# Fitting a minibinder to an IclR-type helix-turn-helix protein

A protein surface that mixes oily and charged side chains poses a problem of matching. A binder must cover nonpolar groups closely, supply partners for the polar groups it buries, and keep its own fold while doing both. The surface here belongs to an HTH iclR-type domain-containing protein from Methylobacteriaceae, and the binder has 83 residues in four helices.

Target sequence: MPPAPRTKPGRPNLIEHHPRRAEIELARLAGGTLQEVADRFGVPRSSLHRHMTRMPVEEHARLKAVASALAEQQAALFRVAAIAIAAGPSRSPSFAHGAAR

Starting binder: MSLREEIREIFREEFPEEFEEIKERLEEIKEELEEAPDPSSPEYKAAIRRLGKFMRSLYKKNGLSPNEIFLRIGVILLERLRR

Backbone model:
């Protein structure tokens, strides 16, 4: 069996036409490393890096705003749940929370 | 409406089963905390550790930040913002 034929590195813009392009972009901008995102979506790391580096500044800013909001919302939901758990029973009589002083 | 508020609405509307799964797990942990005698007890500390482990497991299972559900919510949000 012959060795693998000459395979070119991924062509530019493999990410651009990817069916899950928006997810890839958001995952990277939300804090996923190049390796983690590349492995998750089955794309070459170098193609991902190039795509993100070549992204127009305005598009990058919009995607970053959404990615940041997603990360904050996930964190906020977990903080709210943790506070609710630490506060104990959900049915608090009013006398238990009377204003001090 | 803020992006955070819209993300939460999309989560509840589009992924109700996943929302309920997270909710059920947090309720289980809440019950464990309520059964513990006080915050310094071993039972309370174990419940806090389970909460931390659950959060890390959700994060690590997807290999992403945010997790896959929030990623799909982000795509829906981007589609709405193209207006």
């Amino acid at each position: 069996m012959p060795p693998a034929p000459r395979t070119k590195p991924g062509r530019p813009n493999l990410i651009e036409h990817h069916p899950r392009r928006a997810e890839i972009e958001l995952a990277r901008l939300a804090g996923g490393t190049l390796q983690e995102v590349a492995d998750r979506f089955g794309v070459p790391r170098s193609s991902l890096h190039r795509h993100m580096t070549r992204m127009p500044v305005e598009e990058h800013a919009r995607l970053k705003a959404v990615a940041s909001a997603l990360a904050e919302q996930q964190a906020a939901l977990f903080r709210v749940a943790a506070i609710a758990i630490a506060a104990g029973p959900s049915r608090s009589p009013s006398f238990a929370h009377g204003a001090a002083r | 409406m803020s992006l955070r508020e819209e993300i939460r609405e999309i989560f509840r509307e589009e992924f109700p089963e996943e929302f309920e799964e997270i909710k059920e797990r947090l309720e289980e942990i809440k019950e464990e905390l309520e059964e513990a005698p006080d915050p310094s007890s071993p039972e309370y500390k174990a419940a806090i550790r389970r909460l931390g482990k659950f959060m890390r497991s959700l994060y690590k299972k997807n290999g992403l930040s945010p997790n896959e559900i929030f990623l799909r919510i982000g795509v829906i949000l981007l589609e709405r913002l193209r207006r």

Every structure and outcome described here is a computed prediction, with no experiment behind it.

At the start, binder helices 1 and 4 meet the target helix bearing A69, L70 and Q73, and helix 4 also reaches target A22, E23 and L26. Helices 2 and 3 touch the target between F78 and I85. Each variant is made from the best design so far and compared with it. Substitutions always refer to the binder.

## Helix 1 and the region around helix 4

Introducing R8→K, L64→K and F70→A into the binder decreases its predicted affinity. Binder F70 rests against target L70 and Q74, whereas R8, in helix 1, only grazes target Q73 and the loop residue L64 has no lasting contact. The variant cannot be placed reliably on the target. Removing the aromatic ring is a plausible cause, but the three substitutions are not separated.

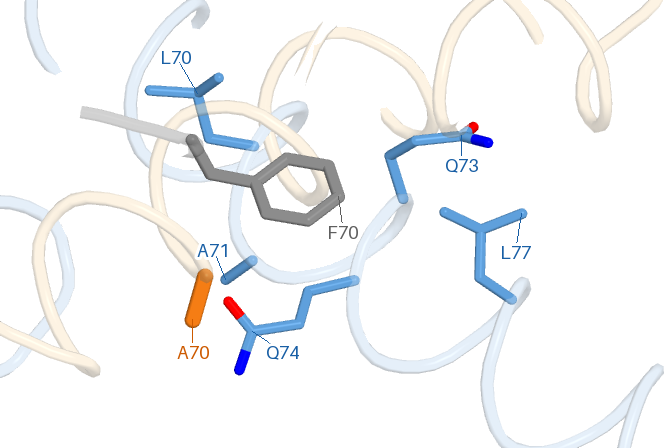
F70→A near target L70, Q73 and Q74, with the variant laid onto the earlier pose; old side chains are gray, new ones orange and target residues blue. Dashes in these pictures mark polar contacts in a single prediction; a bond that most other predictions lack is treated as absent in the text.

I69→V yields a binder expected to grip less firmly. This helix 4 isoleucine has no lasting contact with the target, yet shortening it leaves the binding arrangement uncertain. Contacts do not explain the result; the residue may support the binder's own fold.

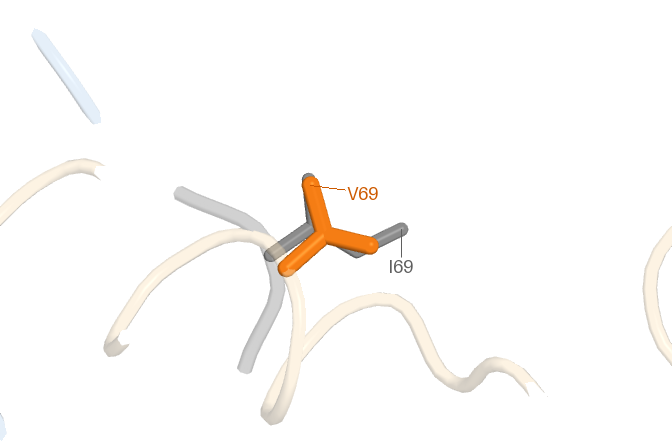
I69→V, with no target residue close enough to draw.

For R4→K, the model expects binding to rise. The helix 1 arginine forms a salt bridge with target E72, while lysine keeps the charge and lies against both E72 and Q73. Binder L3 gains target A65, binder L51 gains target I85, and binder R72 no longer sits close to the like charge of target R20. The benefit may come from this wider adjustment. The variant becomes the best design so far.

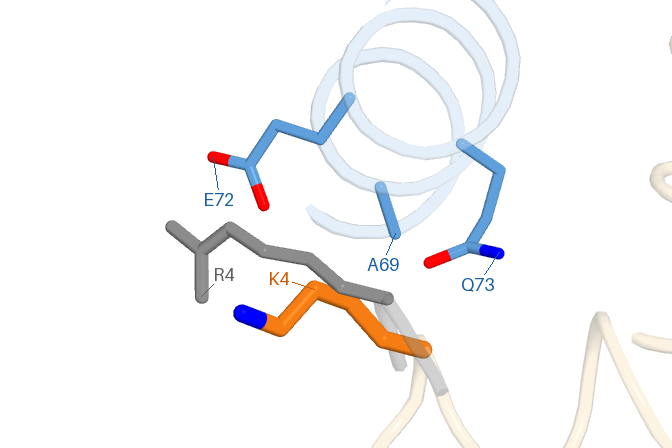
R4→K beside target A69, E72 and Q73.

Introducing L3→V lowers the predicted affinity. Leucine spans target A65 and A69, but valine only brushes A69, and neighboring binder K4 loses target E72. Alanines project very little, so the binder probably needs the longer side chain to reach them. Leucine stays.

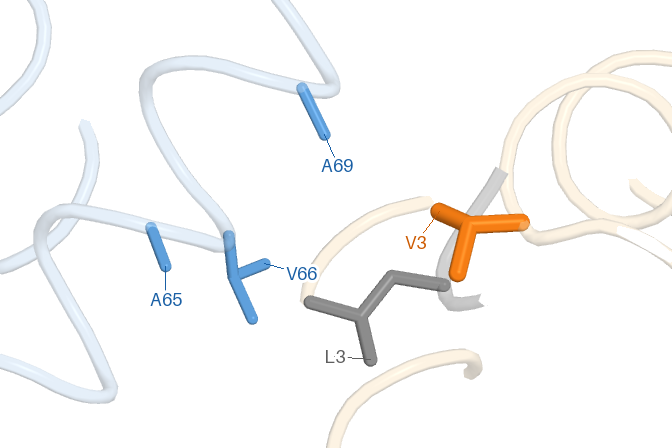
L3→V facing target A65, V66 and A69.

Y59→F gives a binder with a looser modelled grip. Tyrosine in helix 3 touches target Q74 and F78; phenylalanine, lacking the hydroxyl, keeps only F78. The binder shifts, gaining a hydrogen bond from its N67 to target Q74 but losing the contacts of its L51 and L58 with target I85 and F78. A polar tip may suit this boundary between an amide and a ring.

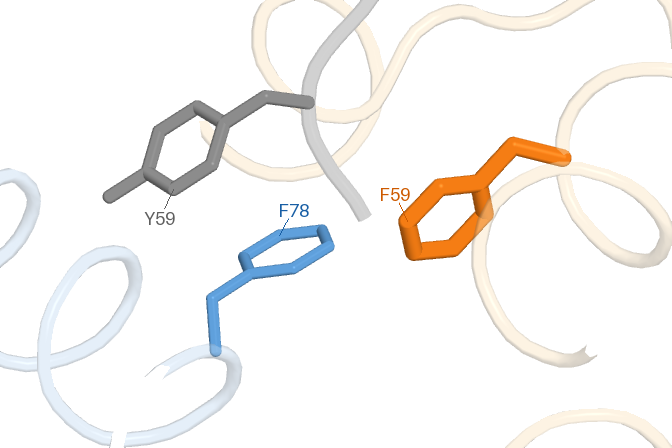
Y59→F beside target F78, with the old binder laid onto the new pose.

For K4→R, Y59→F and S65→T together, binding is expected to fall, and no dependable arrangement emerges. The first substitution reverses an earlier gain and the second is unfavorable alone. The loop residue S65 only skims the target, including its A27 and R40, and the effect of threonine there cannot be isolated.

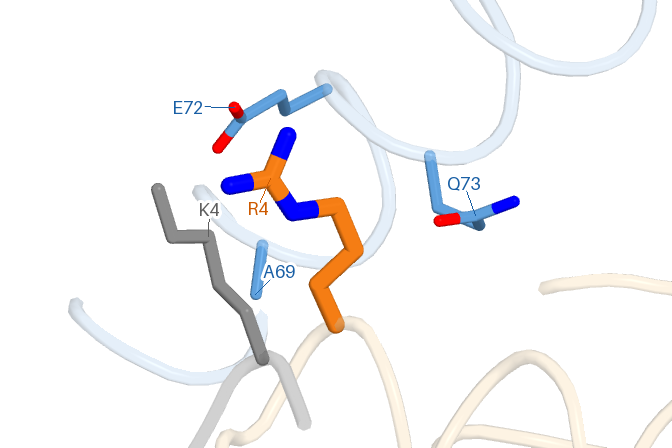
K4→R near target A69, E72 and Q73.

Introducing I7→S reduces the computed affinity. Isoleucine in helix 1 covers target A69, L70 and Q73. Serine offers a hydrogen bond to Q73 instead, while binder K4 loses that glutamine and binder L58 loses target F78. The new bond apparently does not repay the loss of nonpolar cover, and isoleucine is retained.

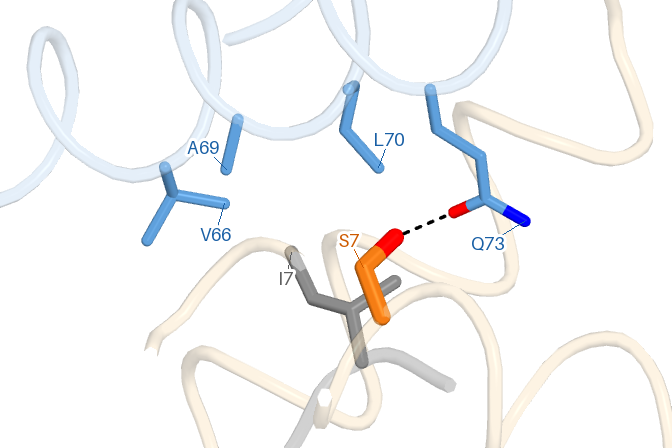
I7→S facing target V66, A69, L70 and Q73.

## The faces of helices 3 and 4

M55→I with L71→M yields a binder predicted to grip more firmly. In helix 3, position 55 keeps target F78 and gives up A81. In helix 4, methionine adds target E23 to the L26 and A27 that leucine touches, perhaps because an unbranched chain adapts more easily. The binder moves: its P66 leaves target A30 and R40, its N67 hydrogen-bonds to target Q74, and its V75 and L81 reach target E23 and R62. Neither substitution can take the credit alone, and both are carried forward.

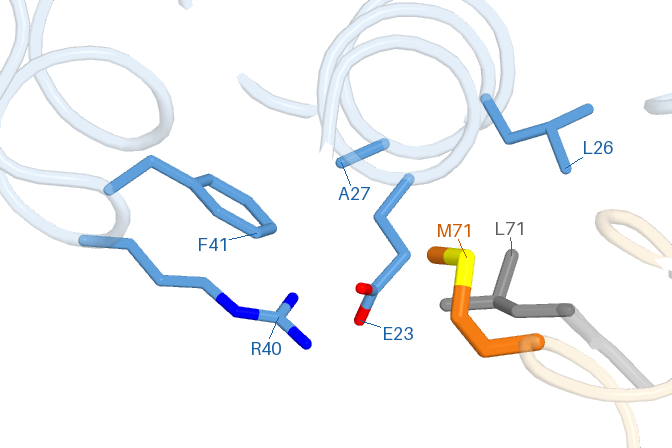
L71→M among target E23, L26, A27, R40 and F41.

For F70→W with L81→Q, the model expects binding to fall sharply. Tryptophan keeps target Q73 and Q74 and hydrogen-bonds to the latter, but loses target L70. Glutamine, farther along helix 4, barely reaches target R62, against which leucine rests. The binder shifts, and its N67 loses the bond to target Q74. Both substitutions give up close packing, and either could be responsible.

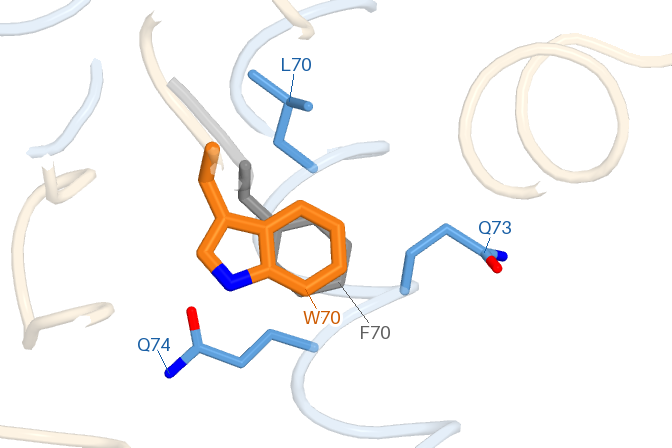
F70→W beside target L70, Q73 and Q74.

## Helix 2 and the target loop

Introducing K30→R and I69→V decreases the predicted affinity. Neither position holds a lasting target contact before or after, but the binder shifts and the bond between its N67 and target Q74 disappears. Since I69→V is unfavorable alone in the starting design, the helix 2 arginine need not be at fault.

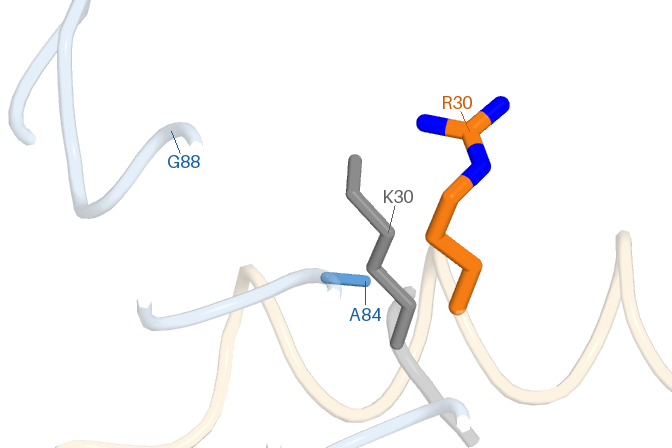
K30→R near target A84 and G88.

I22→V, L26→I and L33→K, all in helix 2, give a binder expected to hold less firmly. Position 22 loses its faint touch on target L77, position 26 moves from target A81 to V80, and position 33 exchanges target I85 for A84 and A87. Trading a leucine-isoleucine pairing for lysine against alanines may be costly, though the whole binder shifts and the cause is unresolved.

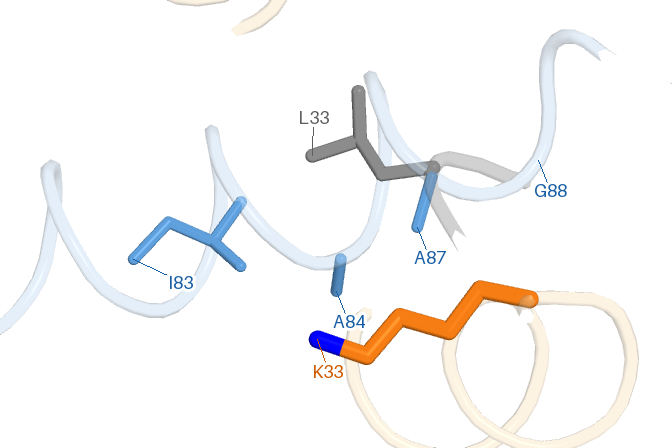
L33→K near target I83, A84, A87 and G88, with the old binder laid onto the new pose.

For K30→E, predicted binding falls steeply. Neither side chain touches the target consistently, and the only contact gained as the binder shifts is between its L51 and target V80. Contacts leave the loss unexplained. Reversing the charge might disturb the binder's already acidic helix 2, and lysine stays.

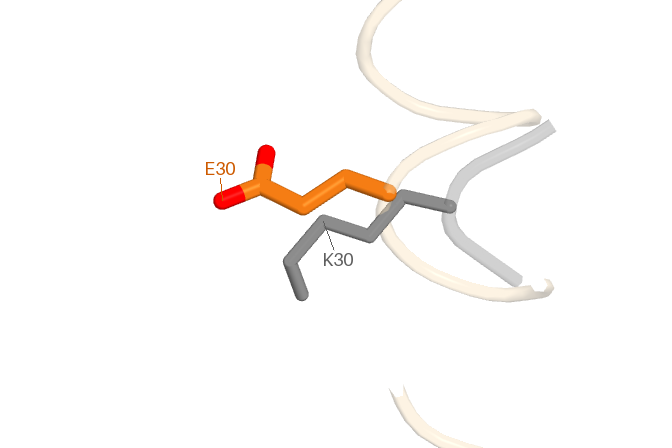
K30→E, with the old binder laid onto the new pose and no target residue close enough to draw.

Introducing I7→Y, Y44→F and N67→H greatly decreases the predicted affinity, leaving no reliable placement. Before the change, I7 covers target A69, L70 and Q73, Y44 in helix 3 grazes target I85 and A86, and N67 bonds to target Q74. Crowding at position 7 or loss of the asparagine's amide could each contribute.

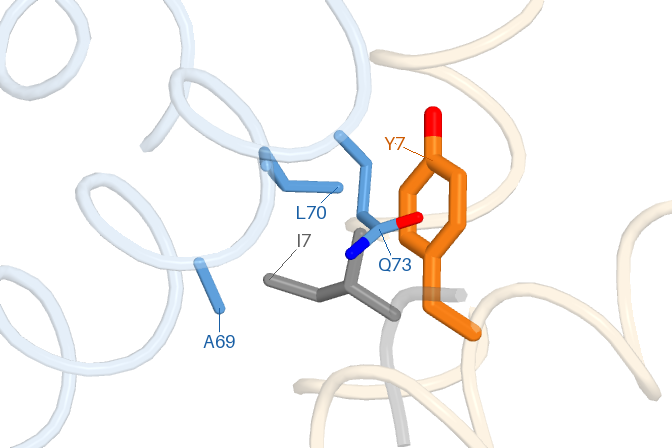
I7→Y facing target A69, L70 and Q73.

L26→R yields a binder modelled to grip about as firmly as the best design so far. Leucine lies against target A81, while arginine, in a shifted pose, just reaches target A76. The position evidently tolerates a positive charge, but this substitution brings no clear gain and is not kept.

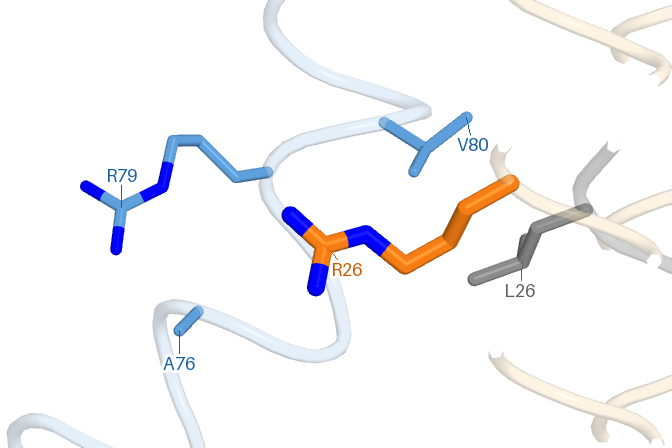
L26→R near target A76, R79 and V80, with the old binder laid onto the new pose.

For L26→K, L51→Y and I55→K, the model expects binding to rise greatly. Lysine 26 leaves target A81 behind, hydrogen-bonds to the backbone of target L77 and R79, and lies along V80. In helix 3, tyrosine 51 replaces a contact with target I85 by a bond to the backbone of F78 and packing against F78, V80 and I83. Lysine 55 retains target F78.

A loop exposes backbone groups that a helix would pair internally, so side chains with a nonpolar body and a hydrogen-bonding tip plausibly suit it well. As the binder resettles, its F11, I22 and I29 gain target L77, F78 and V80, respectively, although helix 4 gives up some contact with target E23 and A27. The gain belongs to the three substitutions together, and all enter the best design so far.

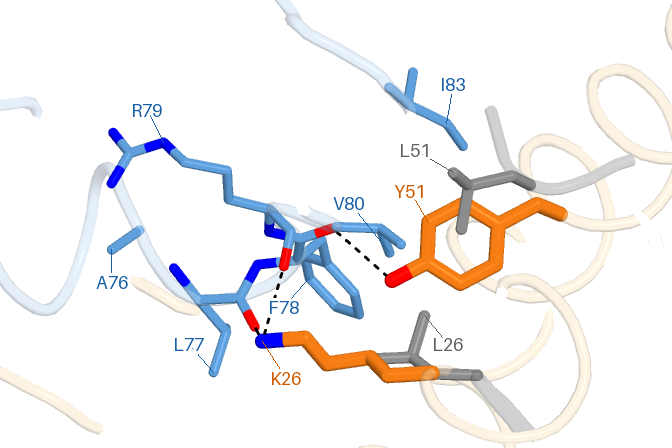
L26→K and L51→Y along target L77, F78, R79, V80 and I83, with the old binder laid onto the new pose.

## The loop's surroundings and the flank of helix 4

Introducing K55→Y and M71→H lowers the computed affinity. Tyrosine touches target L77 as well as F78. Histidine bonds to the backbone of target E23 and gains A27, but loses the methionine's contact with target F95. Meanwhile the binder shifts, its I22 loses target F78, and its K26 loses both V80 and the bond to the L77 backbone. The new contacts seem to come at the expense of the fit around the loop.

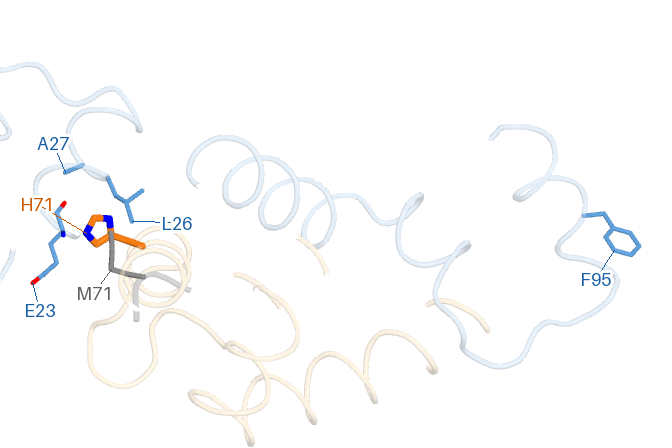
M71→H among target E23, L26, A27 and F95.

I22→D with I48→H yields a binder predicted to grip far less firmly. Aspartate keeps target L77 but loses F78, and histidine in helix 3 gives up target I83 for a glancing touch on A81. Binder L33 and F54 also lose target I83 and F78, and binder K26 loses its bond to target L77. Polar replacements probably fit poorly against these hydrophobic partners.

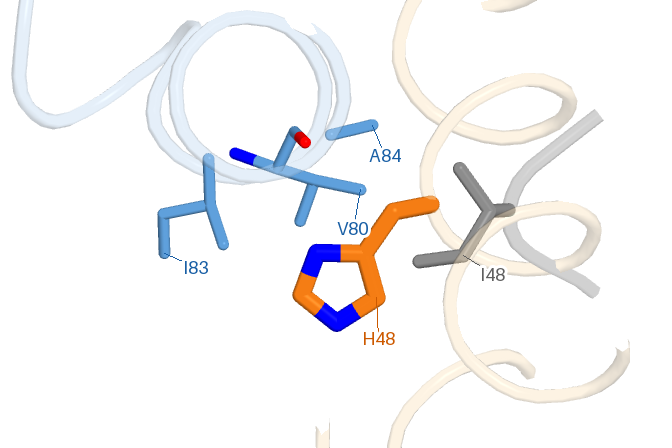
I48→H near target V80, I83 and A84, with the old binder laid onto the new pose.

For E68→L, V75→K and R82→N, all in helix 4, expected binding drops sharply. Leucine makes a new contact with target R40, and lysine adds target E23 to the A22 that valine touches. Asparagine, however, abandons the arginine's salt bridges with target E25 and E59, and binder N67 loses a bond to target S94. The bridges may matter despite the nearby positive charges of target R21 and R62, but no variant tests them alone.

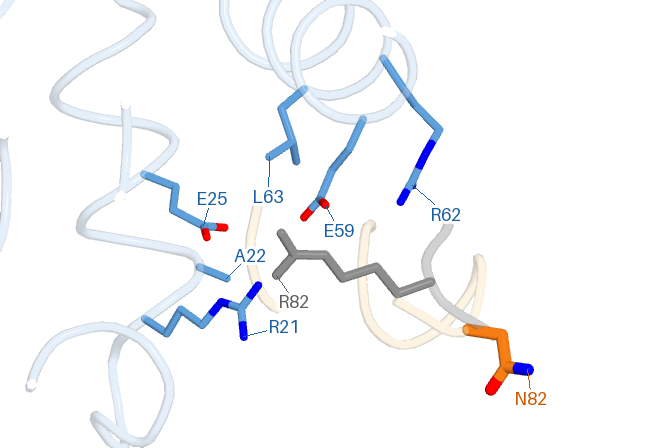
R82→N near target R21, E25, E59 and R62.

Introducing K26→R decreases the predicted affinity. Arginine bonds to the backbone of target A76 in place of L77 and R79, and loses V80. Binder Y51 switches its backbone bond from target F78 to L77 and no longer lies against F78, while binder I48 loses target I83. Because the charge is unchanged, the preference for lysine probably reflects its reach and smaller tip.

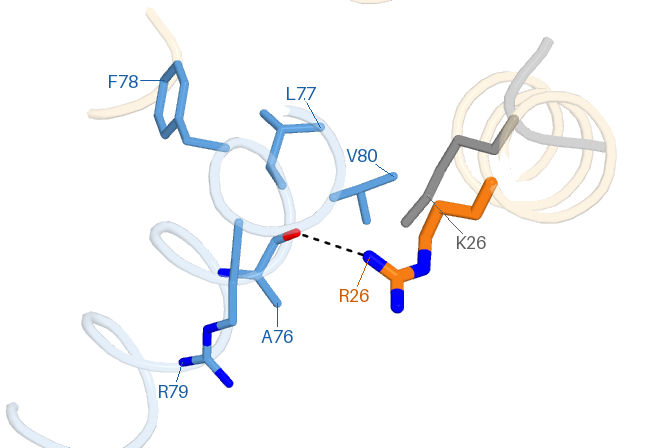
K26→R beside target A76, L77, F78, R79 and V80.

## The assembled interface

The best design overall carries R4→K, L26→K, L51→Y, M55→K and L71→M. It is predicted to bind far better than the starting design, and its interface is modelled with confidence.

Final binder: MSLKEEIREIFREEFPEEFEEIKERKEEIKEELEEAPDPSSPEYKAAIRRYGKFKRSLYKKNGLSPNEIFMRIGVILLERLRR

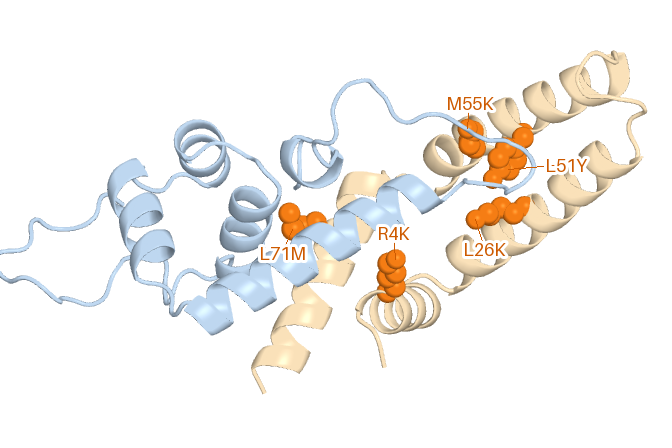
The final complex, with the target pale blue, the binder pale orange and side chains that differ from the start as orange spheres.

## What this target wants

The predictions favor a nonpolar enclosure around target L77, F78, V80 and I83, built from binder F11, I22, I29, L33, I48, F54 and L58. Binder K55 and Y59 also border target F78, and tyrosine is preferred to phenylalanine at 59. Lysine at 26 and tyrosine at 51 combine packing with hydrogen bonds to the exposed target backbone.

Along the target helices, the predictions favor leucine at binder position 3, lysine at 4 and isoleucine at 7. Binder F70, M71, I73, V75, L77, L78 and L81 extend the packing, with polar support from N67 at target Q74, S94 and F95 and from R82 at target E25 and E59. Most of these helix 4 preferences rest on combined substitutions or on contacts alone.

The predictions weigh against shortening binder residues 3 and 7, giving up nonpolar cover for an isolated hydrogen bond, and treating arginine and lysine as interchangeable. They also disfavor glutamate at binder position 30 and valine at 69, even though neither position has a lasting contact with the target in the final design.